The starting design is an antibody Fv whose heavy chain (HC) and light chain (LC) sit against the B subunit of aspartyl/glutamyl-tRNA(Asn/Gln) amidotransferase, or possibly one domain of it, from an environmental metagenome. Every structure and effect described here is a model's prediction, untested at the bench.

Target: MWSTGKDAEAIVKEKGMVQISDASEITGIIDKVIADNPQSVADFKAGKEKAIGFLVGQIMKQTKGRANPEMVNKLLRERL

Starting Fv: VH: EVQLVESGGGLVQPGGSLRLSCAASGFTISSYNMHWVRQAPGKGLEWVARIDFDVGMINYADSVKGRFTISADTSKNTAYLQMNSLRAEDTAVYYCARPEEYYGLTGLAYWGQGTLVTVSS VL: DIQMTQSPSSLSASVGDRVTITCRASQDILIFLAWYQQKPGKAPKLLIYSADTLQSGVPSRFSGSGSGTDFTLTISSLQPEDFATYYCQQAFSQTYTFGQGTKVEIK

In silico complex, binder last:
């Protein structure tokens, strides 16, 4: 049995180049998620802290997991 | 029906190598991220590695970085864990697992039954 | 890495008791916490994800709560089949971590 997968070190290097190399790309997705989910935004601003988790989840979905969730959480809170 | 079947476990001496396989059926592995989780005898669960096929992202636990390599063969719908420089503390049942959704921050919904790796002189 | 600390490490309870297990994260993980049940010789079974969302097929006597750093798994009326070890796990960072486990024994 053999594998067609890449060496782990090469894959990590490629992913580093793809993942989170442009904060403006993440910010654009954050702005879109905010605009598309007004009820969740309102819930968060009303003190329903769980709403931020839903918004973070939507951003992670749109970045297909490329974004760092801690960075997403930080940037999202700055823009709400 | 989603199934995950691990194989390739066995007895190996310290410093040796072993490759584990996780054969998937009922779904296409390239549509999900796949994980390895291990459990030493009588101990708790320890996450080991993940591979995200869509963007080619891989992450490892610190305890295995530089020694273990996760990979896959999508034509065989199979994930692998290459384990090098094995130590006694790597003795464990190794599970492969996947989440319910590809990019949700959810837990691991589907698990194989595990394969035992014993590292002993 | 995000450290996950469970308590207690073990407990004994009677059928019908309300059982509470806690999990603390070393940093804010929002709601991204999962709970698992594991019986001897079996793979873990996902019970709860996103802190309080019950996985399909899991009995309603299981519930989760919490956000941020403090989380709780509750079994409202313990049944004989609930003898197992329970693990919490953060699903927030790209490197997952599990708690040490809580063994629940039926008296």
């Amino acid at each position: 049995m053999w594998s067609t997968g890449k060496d782990a070190e090469a894959i990590v290097k490629e992913k580093g180049m793809v993942q989170i190399s442009d904060a403006s790309e993440i910010t654009g997705i954050i702005d879109k998620v905010i605009a598309d989910n007004p009820q969740s935004v309102a819930d968060f601003k009303a003190g329903k802290e769980k709403a931020i988790g839903f918004l973070v989840g939507q951003i992670m979905k749109q970045t297909k997991g490329r974004a760092n969730p801690e960075m997403v959480n930080k940037l999202l809170r700055e823009r709400l | 029906e989603v199934q995950l079947v691990e194989s390739g476990g066995g007895l190996v001496q310290p410093g040796g190598s072993l490759r584990l396989s996780c054969a998937a059926s009922g779904f296409t592995i390239s549509s999900y991220n796949m994980h390895w989780v291990r459990q030493a005898p009588g101990k708790g669960l320890e996450w080991v590695a993940r591979i995200d096929f869509d963007v080619g992202m891989i992450n490892y636990a610190d305890s295995v970085k530089g020694r273990f390599t996760i990979s896959a063969d999508t034509s065989k719908n199979t994930a692998y864990l290459q384990m090098n420089s094995l130590r006694a503390e790597d003795t464990a049942v190794y599970y492969c697992a996947r989440p319910e959704e590809y990019y949700g921050l959810t837990g691991l919904a589907y698990w194989g039954q595990g394969t035992l790796v014993t590292v002993s002189s | 890495d995000i450290q996950m600390t469970q308590s207690p490490s073990s407990l004994s309870a009677s059928v019908g008791d309300r059982v509470t297990i806690t999990c603390r994260a070393s940093q804010d993980i929002l709601i991204f916490l999962a709970w698992y049940q594991q019986k001897p010789g079996k793979a873990p079974k996902l019970l709860i994800y996103s802190a309080d969302t019950l996985q399909s097929g899991v009995p309603s006597r299981f519930s989760g709560s919490g956000s941020g750093t403090d989380f709780t798994l509750t079994i409202s009326s313990l049944q004989p089949e609930d003898f197992a070890t329970y693990y919490c796990q953060q699903a927030f960072s790209q490197t997952y971590t599990f708690g040490q486990g809580t063994k629940v024994e039926i008296k």

Numbering runs sequentially along each chain, and residues without an HC or LC label belong to the target.

The LC supplies most of the initial contacts. LC Leu30, LC Ile31 and LC Phe32 cover a helical patch around Gly53 and Val56, while LC Phe92 rests on Pro69 and Glu70. LC Gln27 hydrogen-bonds to Glu70, and LC Asp52 forms a salt bridge with Lys50. Nearby, HC Tyr103 lies against Lys61, HC Leu105 against Met60 and HC Val55 against Arg66. Each mutant is compared with the parent, meaning the best design so far.

The first mutant changes HC tyrosine 103 to aspartate and LC leucine 30 to histidine. Predicted binding is sharply reduced, and the model cannot place the antibody with confidence. Aspartate might seem a natural partner for Lys61, but it lacks the ring that lay against that lysine. Histidine also brings polarity to the contact with Val56, so either swap could be responsible.

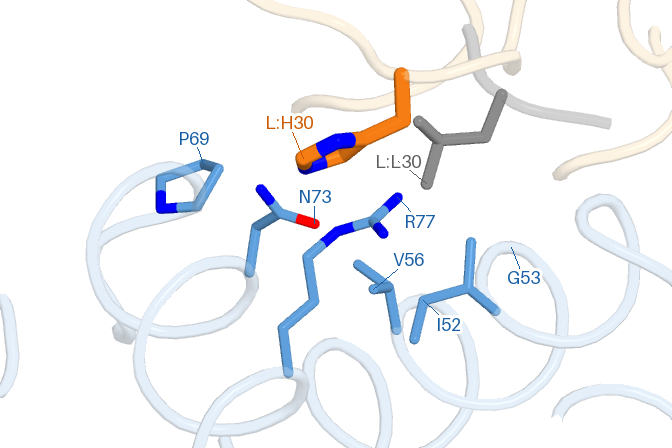
LC leucine 30 to histidine near target Val56 and Asn73, with the old side chain gray, the new one orange and target residues blue. Dashes in these pictures mark polar contacts in a single prediction; some don't hold up in repeat predictions, and the text doesn't count them.

Next, HC glycine 56 to glutamate and HC isoleucine 58 to valine accompany LC phenylalanine 32 to glutamine. The modelled interaction gets much weaker, with no reliable pose. The two HC residues only grazed Lys15 and Val12, whereas LC Phe32 covered Gly53 and Val56. Losing that ring is a plausible cause, though it is not tested alone.

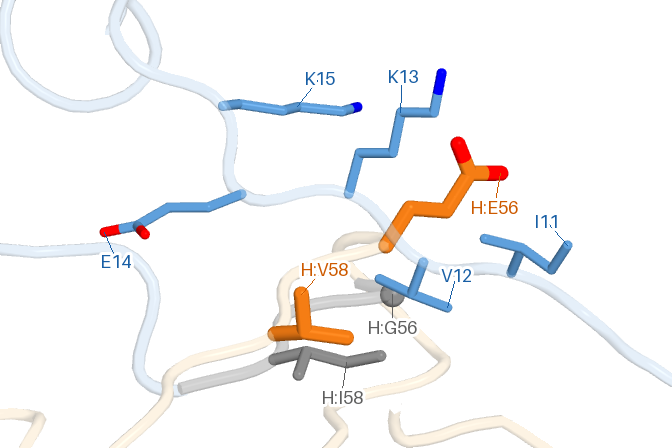
HC glycine 56 to glutamate and HC isoleucine 58 to valine, with target Val12 and Lys15.

Changing HC glycine 104 to proline and LC leucine 30 to isoleucine is predicted to be beneficial. The pose shifts, yet LC Ile30 meets Val56 and Asn73 just as leucine did, and neither residue at HC 104 makes a lasting contact. The contacts leave the gain unexplained, although proline may stiffen CDR-H3. Both swaps join the parent.

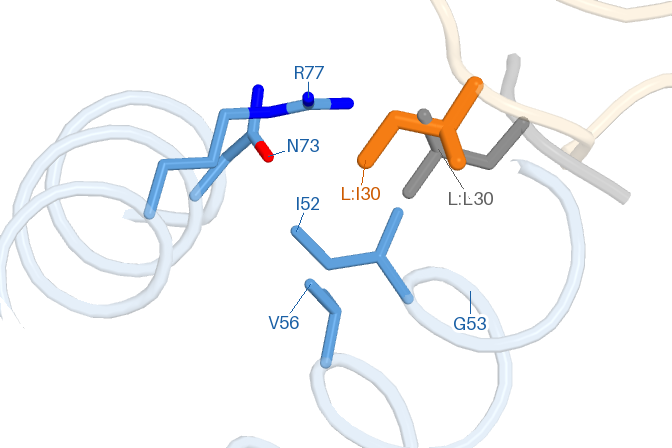
LC leucine 30 to isoleucine beside target Val56 and Asn73.

With LC glutamine 27 to serine and LC isoleucine 31 to arginine, predicted binding is reduced. The pose is too uncertain to show new contacts. Serine may be too short to keep the hydrogen bond to Glu70, and arginine puts a positive charge where isoleucine lay against the likewise positive Lys50.

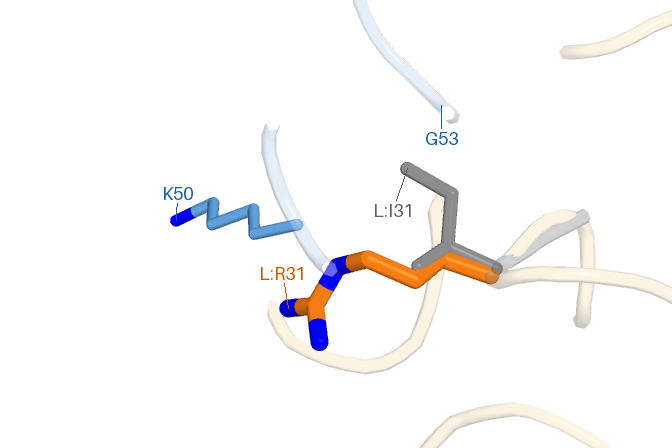
LC isoleucine 31 to arginine, with target Lys50 and Gly53.

The next mutant takes HC valine 55 to isoleucine and LC aspartate 52 to glutamate. The modelled interaction gets stronger. HC Ile55 stays on Arg66 but gives up Lys64, and LC Glu52 preserves the salt bridge to Lys50. As the pose adjusts, HC Ile58 reaches Val12, HC Tyr60 reaches Glu9 and HC Leu105 reaches Val56. The slightly longer side chains may allow a better overall fit, and both are carried forward.

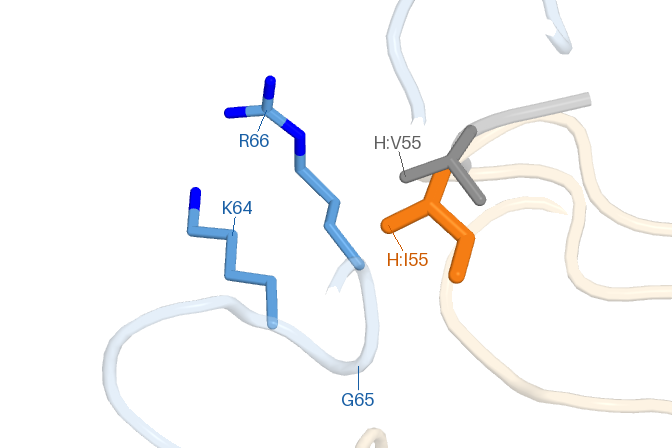
HC valine 55 to isoleucine next to target Lys64, Gly65 and Arg66.

HC aspartate 54 to tyrosine, HC isoleucine 55 to tryptophan and LC isoleucine 30 to tyrosine are together predicted to be strongly deleterious. No dependable pose emerges. The original residues sat by Lys64, Arg66 and Asn73 respectively, and there may be too little room for large rings at one or more of these sites.

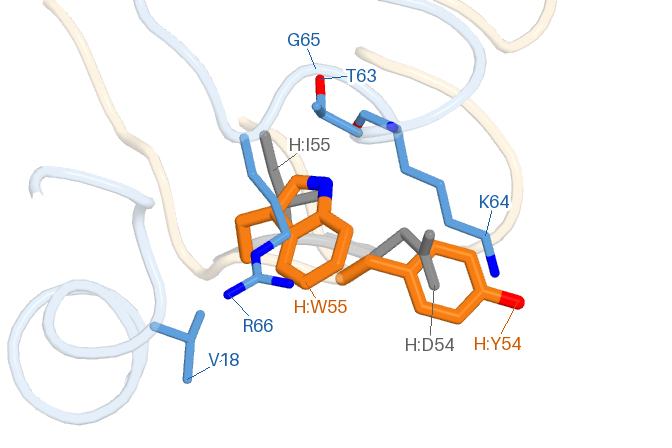
HC isoleucine 55 to tryptophan and HC aspartate 54 to tyrosine, overlaid on the parent's pose near target Lys64 and Arg66.

When HC aspartate 54 to glutamate is paired with LC glutamate 52 to tyrosine, predicted binding is greatly reduced. HC 54 still only brushes Lys64. LC Tyr52 lies against Lys50 but cannot form a salt bridge, and LC Ser67 loses that lysine too. HC contacts with Glu9 and Val56 also disappear. The missing charge pair is the likeliest explanation.

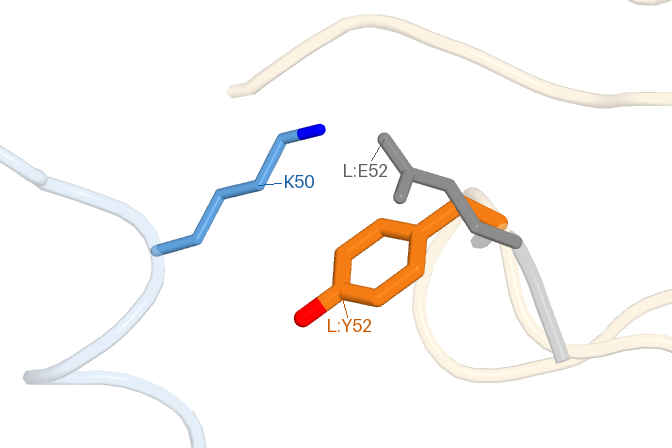
LC glutamate 52 to tyrosine facing target Lys50.

On its own, HC phenylalanine 53 to asparagine leaves predicted binding essentially unchanged. The contact with Trp2 goes, and in the shifted pose the HC also lets go of Glu9, Val56 and Pro69. LC Gln94 gains a hydrogen bond to the Gly65 backbone, which may compensate. The parent keeps its phenylalanine.

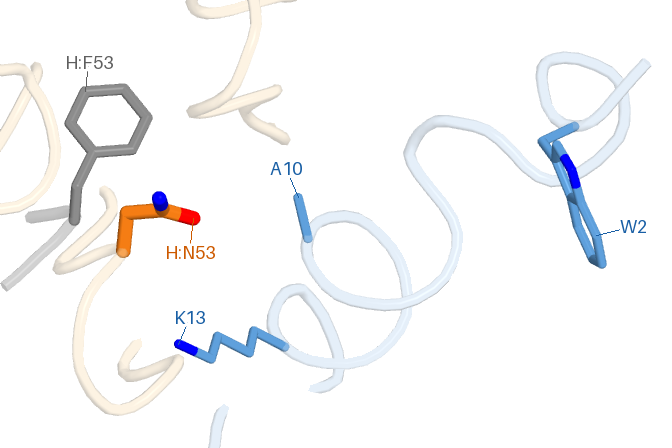
HC phenylalanine 53 to asparagine near target Trp2.

Another single swap, HC tyrosine 102 to tryptophan, is predicted to be about neutral. The larger ring settles on Lys61 and Lys64, which tyrosine only skimmed. The pose moves, LC Asp28 forms a salt bridge with Arg77, and LC Gln94 engages Gln19 and Pro69, while HC Tyr60 leaves Glu9. Added contacts do not guarantee a better design, and the parent stands.

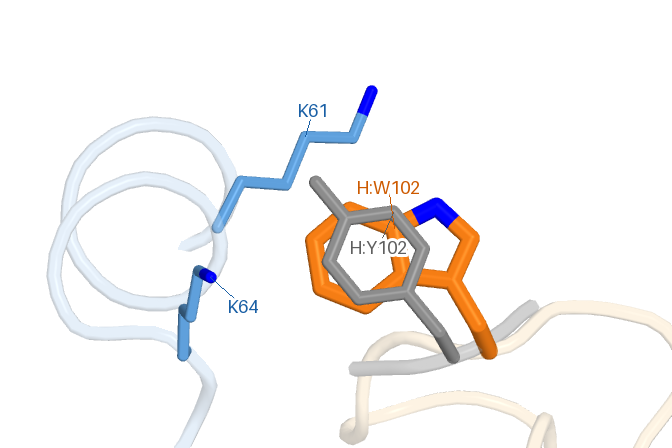
HC tyrosine 102 to tryptophan alongside target Lys61 and Lys64.

Within the HC, isoleucine 51 to arginine, aspartate 54 to serine and leucine 105 to isoleucine come next. Predicted binding is roughly unchanged. HC Arg51 adds a hydrogen bond to the Lys13 backbone, and HC Ser54 drops the faint contact with Lys64. HC Ile105 keeps Met60 but loses Val56 and Pro69. The shifted pose trades Val12 and Glu9 for an LC Ile30 contact with Ile52. Gains and losses seem to cancel, and nothing is kept.

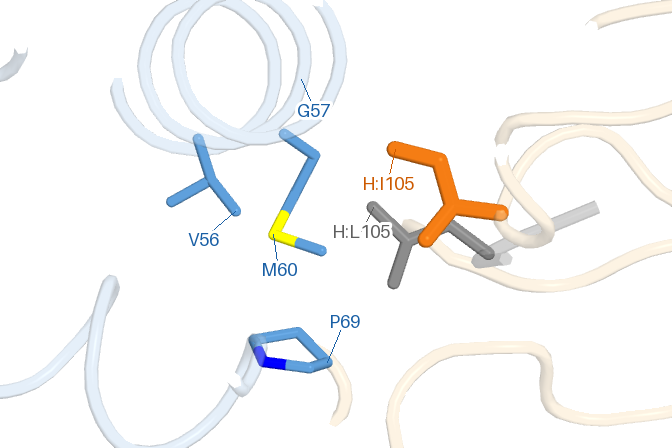
HC leucine 105 to isoleucine, with target Val56, Met60 and Pro69.

Combining HC leucine 105 to methionine with LC isoleucine 31 to glutamine makes the modelled interaction weaker. HC Met105 holds only Met60, and LC Gln31 keeps Gly53 but loses Lys50. New polar links to Lys64 and the Gly65 backbone do not rescue it. Since a similar retreat at HC 105 was tolerated in the previous mutant, suspicion leans toward the loss of LC Ile31.

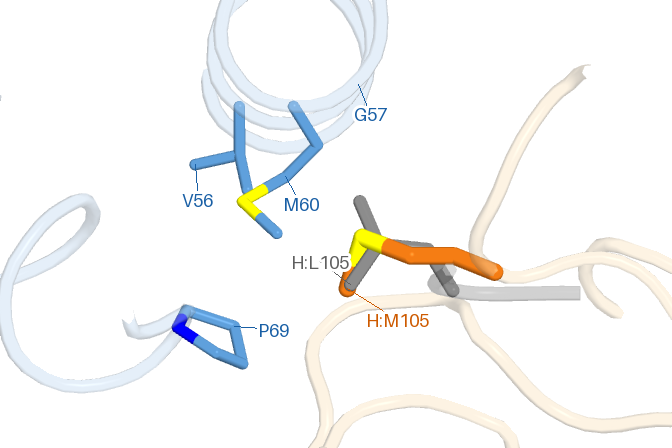
HC leucine 105 to methionine, with target Val56, Met60 and Pro69.

With HC aspartate 52 to asparagine, HC tyrosine 102 to aspartate and LC glutamine 94 to phenylalanine, predicted binding is improved. HC Asn52 hydrogen-bonds to the backbone of Lys64, a residue the aspartate hardly reached. Unlike a charged carboxylate, its amide can donate to a backbone carbonyl. LC Phe94 turns glancing contacts into packing on Gln19, Asn68 and Pro69. HC Asp102 has no stable partner, and HC Leu105 releases Val56 and Pro69. The hydrogen bond and the ring are both plausible contributors, and all three swaps enter the parent.

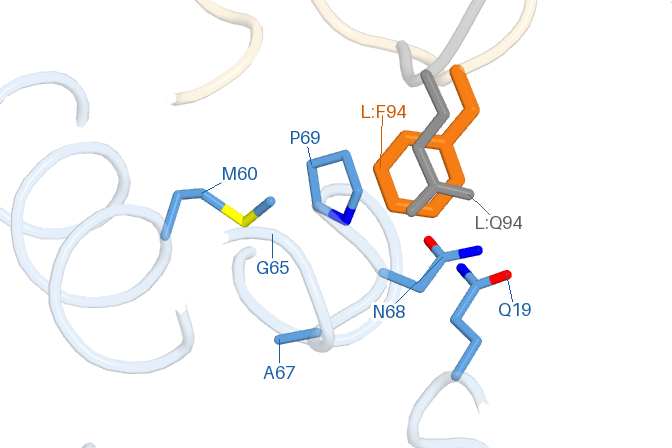
LC glutamine 94 to phenylalanine among target Gln19, Asn68 and Pro69.

Reverting HC asparagine 52 to aspartate and HC isoleucine 55 to valine is predicted to be deleterious. The hydrogen bond to the Lys64 backbone disappears. Valine still touches Arg66 but misses Met17, which isoleucine reaches in the parent. This supports the value of the pair without dividing the credit.

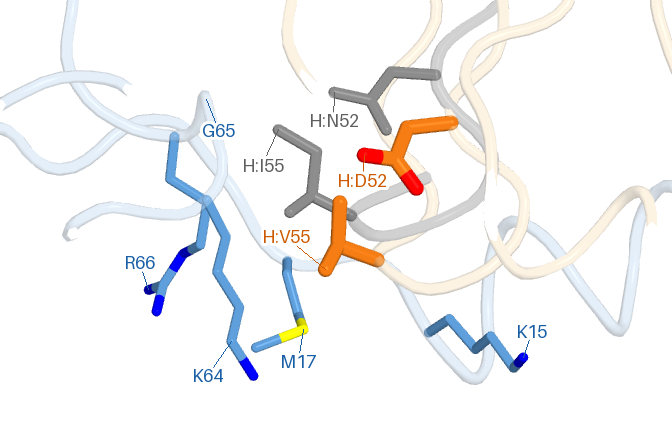
HC isoleucine 55 to valine and HC asparagine 52 to aspartate, with target Met17, Lys64 and Arg66.

Swapping HC isoleucine 58 to aspartate and LC phenylalanine 32 to valine makes the modelled interaction far weaker. HC Asp58 loses a light touch on Val12, LC Val32 no longer holds Gly53 or Val56, and the shift pulls LC Ile31 off Lys50. Glycine leaves a flat spot on a helix that a broad ring can cover, and valine is probably too small for it. However, both mutants that remove this ring also alter HC 58.

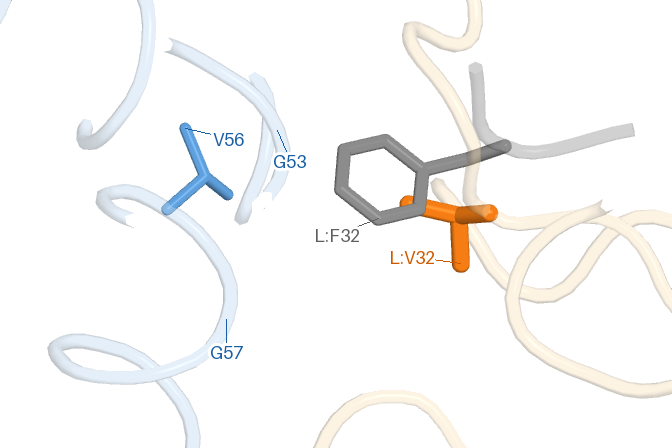
LC phenylalanine 32 to valine opposite target Gly53, Val56 and Gly57.

For HC tyrosine 103 to aspartate, HC proline 104 to lysine and LC phenylalanine 94 to asparagine, predicted binding is reduced. The pose changes and HC Lys104 leans on Met60, but HC Asp103 loses Lys61, and LC Asn94 loses Gln19, Asn68 and Pro69. The short polar side chains apparently cannot replace the surface of the two rings.

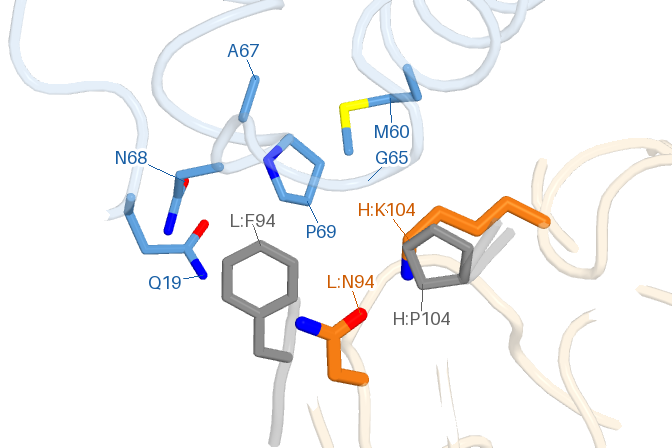
LC phenylalanine 94 to asparagine and HC proline 104 to lysine, with target Gln19, Met60, Asn68 and Pro69.

Changing only HC leucine 105 to glutamine is predicted to be beneficial. Leucine rested on Met60, whereas glutamine merely brushes it and Gly57. The gain seems to come through the neighbours: in the shifted pose, HC Tyr103 extends onto Lys64 and Gly65, and HC Pro104 meets Gly57. Giving up one hydrophobic contact may let the loop seat better, and the swap is kept.

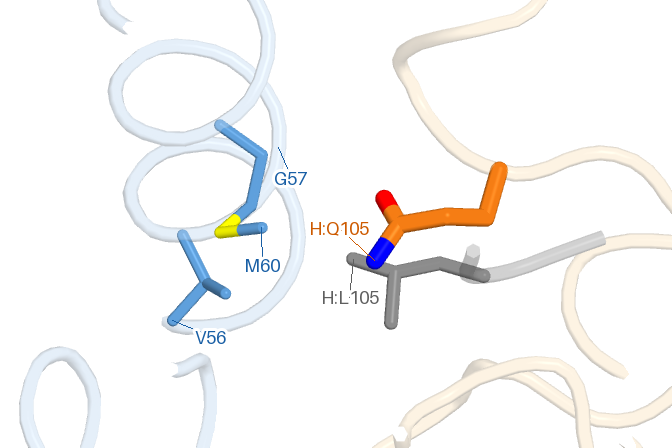
HC leucine 105 to glutamine beside target Val56, Gly57 and Met60.

That last mutant is the best overall, with a confidently modelled interface and predicted binding much improved over the start. It carries HC Asn52, Ile55, Asp102, Pro104 and Gln105, together with LC Ile30, Glu52 and Phe94.

Final Fv: VH: EVQLVESGGGLVQPGGSLRLSCAASGFTISSYNMHWVRQAPGKGLEWVARINFDIGMINYADSVKGRFTISADTSKNTAYLQMNSLRAEDTAVYYCARPEEDYPQTGLAYWGQGTLVTVSS VL: DIQMTQSPSSLSASVGDRVTITCRASQDIIIFLAWYQQKPGKAPKLLIYSAETLQSGVPSRFSGSGSGTDFTLTISSLQPEDFATYYCQQAFSFTYTFGQGTKVEIK

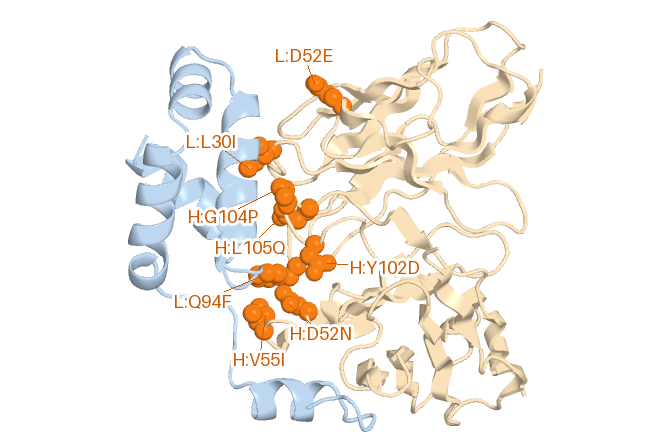
The final complex, with the target pale blue, the binder pale orange and side chains that differ from the start as orange spheres.

On this target, the predictions favor hydrophobic cover for the patch around Gly53 and Val56, supplied by isoleucines at LC 30 and 31 and phenylalanine at LC 32. They also favor rings at LC 92 and 94 around Pro69, and at HC 103 along Met60, Lys61 and Lys64. The preferred polar partners are an acid at LC 52 for Lys50 and an amide at HC 52 for the Lys64 backbone, with LC Gln27 facing Glu70 and LC Asp28 facing Arg77. Isoleucine suits HC 55, between Met17 and Arg66, while HC Pro104 and HC Gln105 appear to help CDR-H3 settle.

The predictions argue against shrinking the rings at LC 32, LC 94 and HC 103, putting polar residues at LC 30 or 31, removing the charge at LC 52, or crowding HC 54, HC 55 and LC 30 with aromatics. Most of this evidence comes from combined swaps, so it is firmer for the overall pattern than for any one position.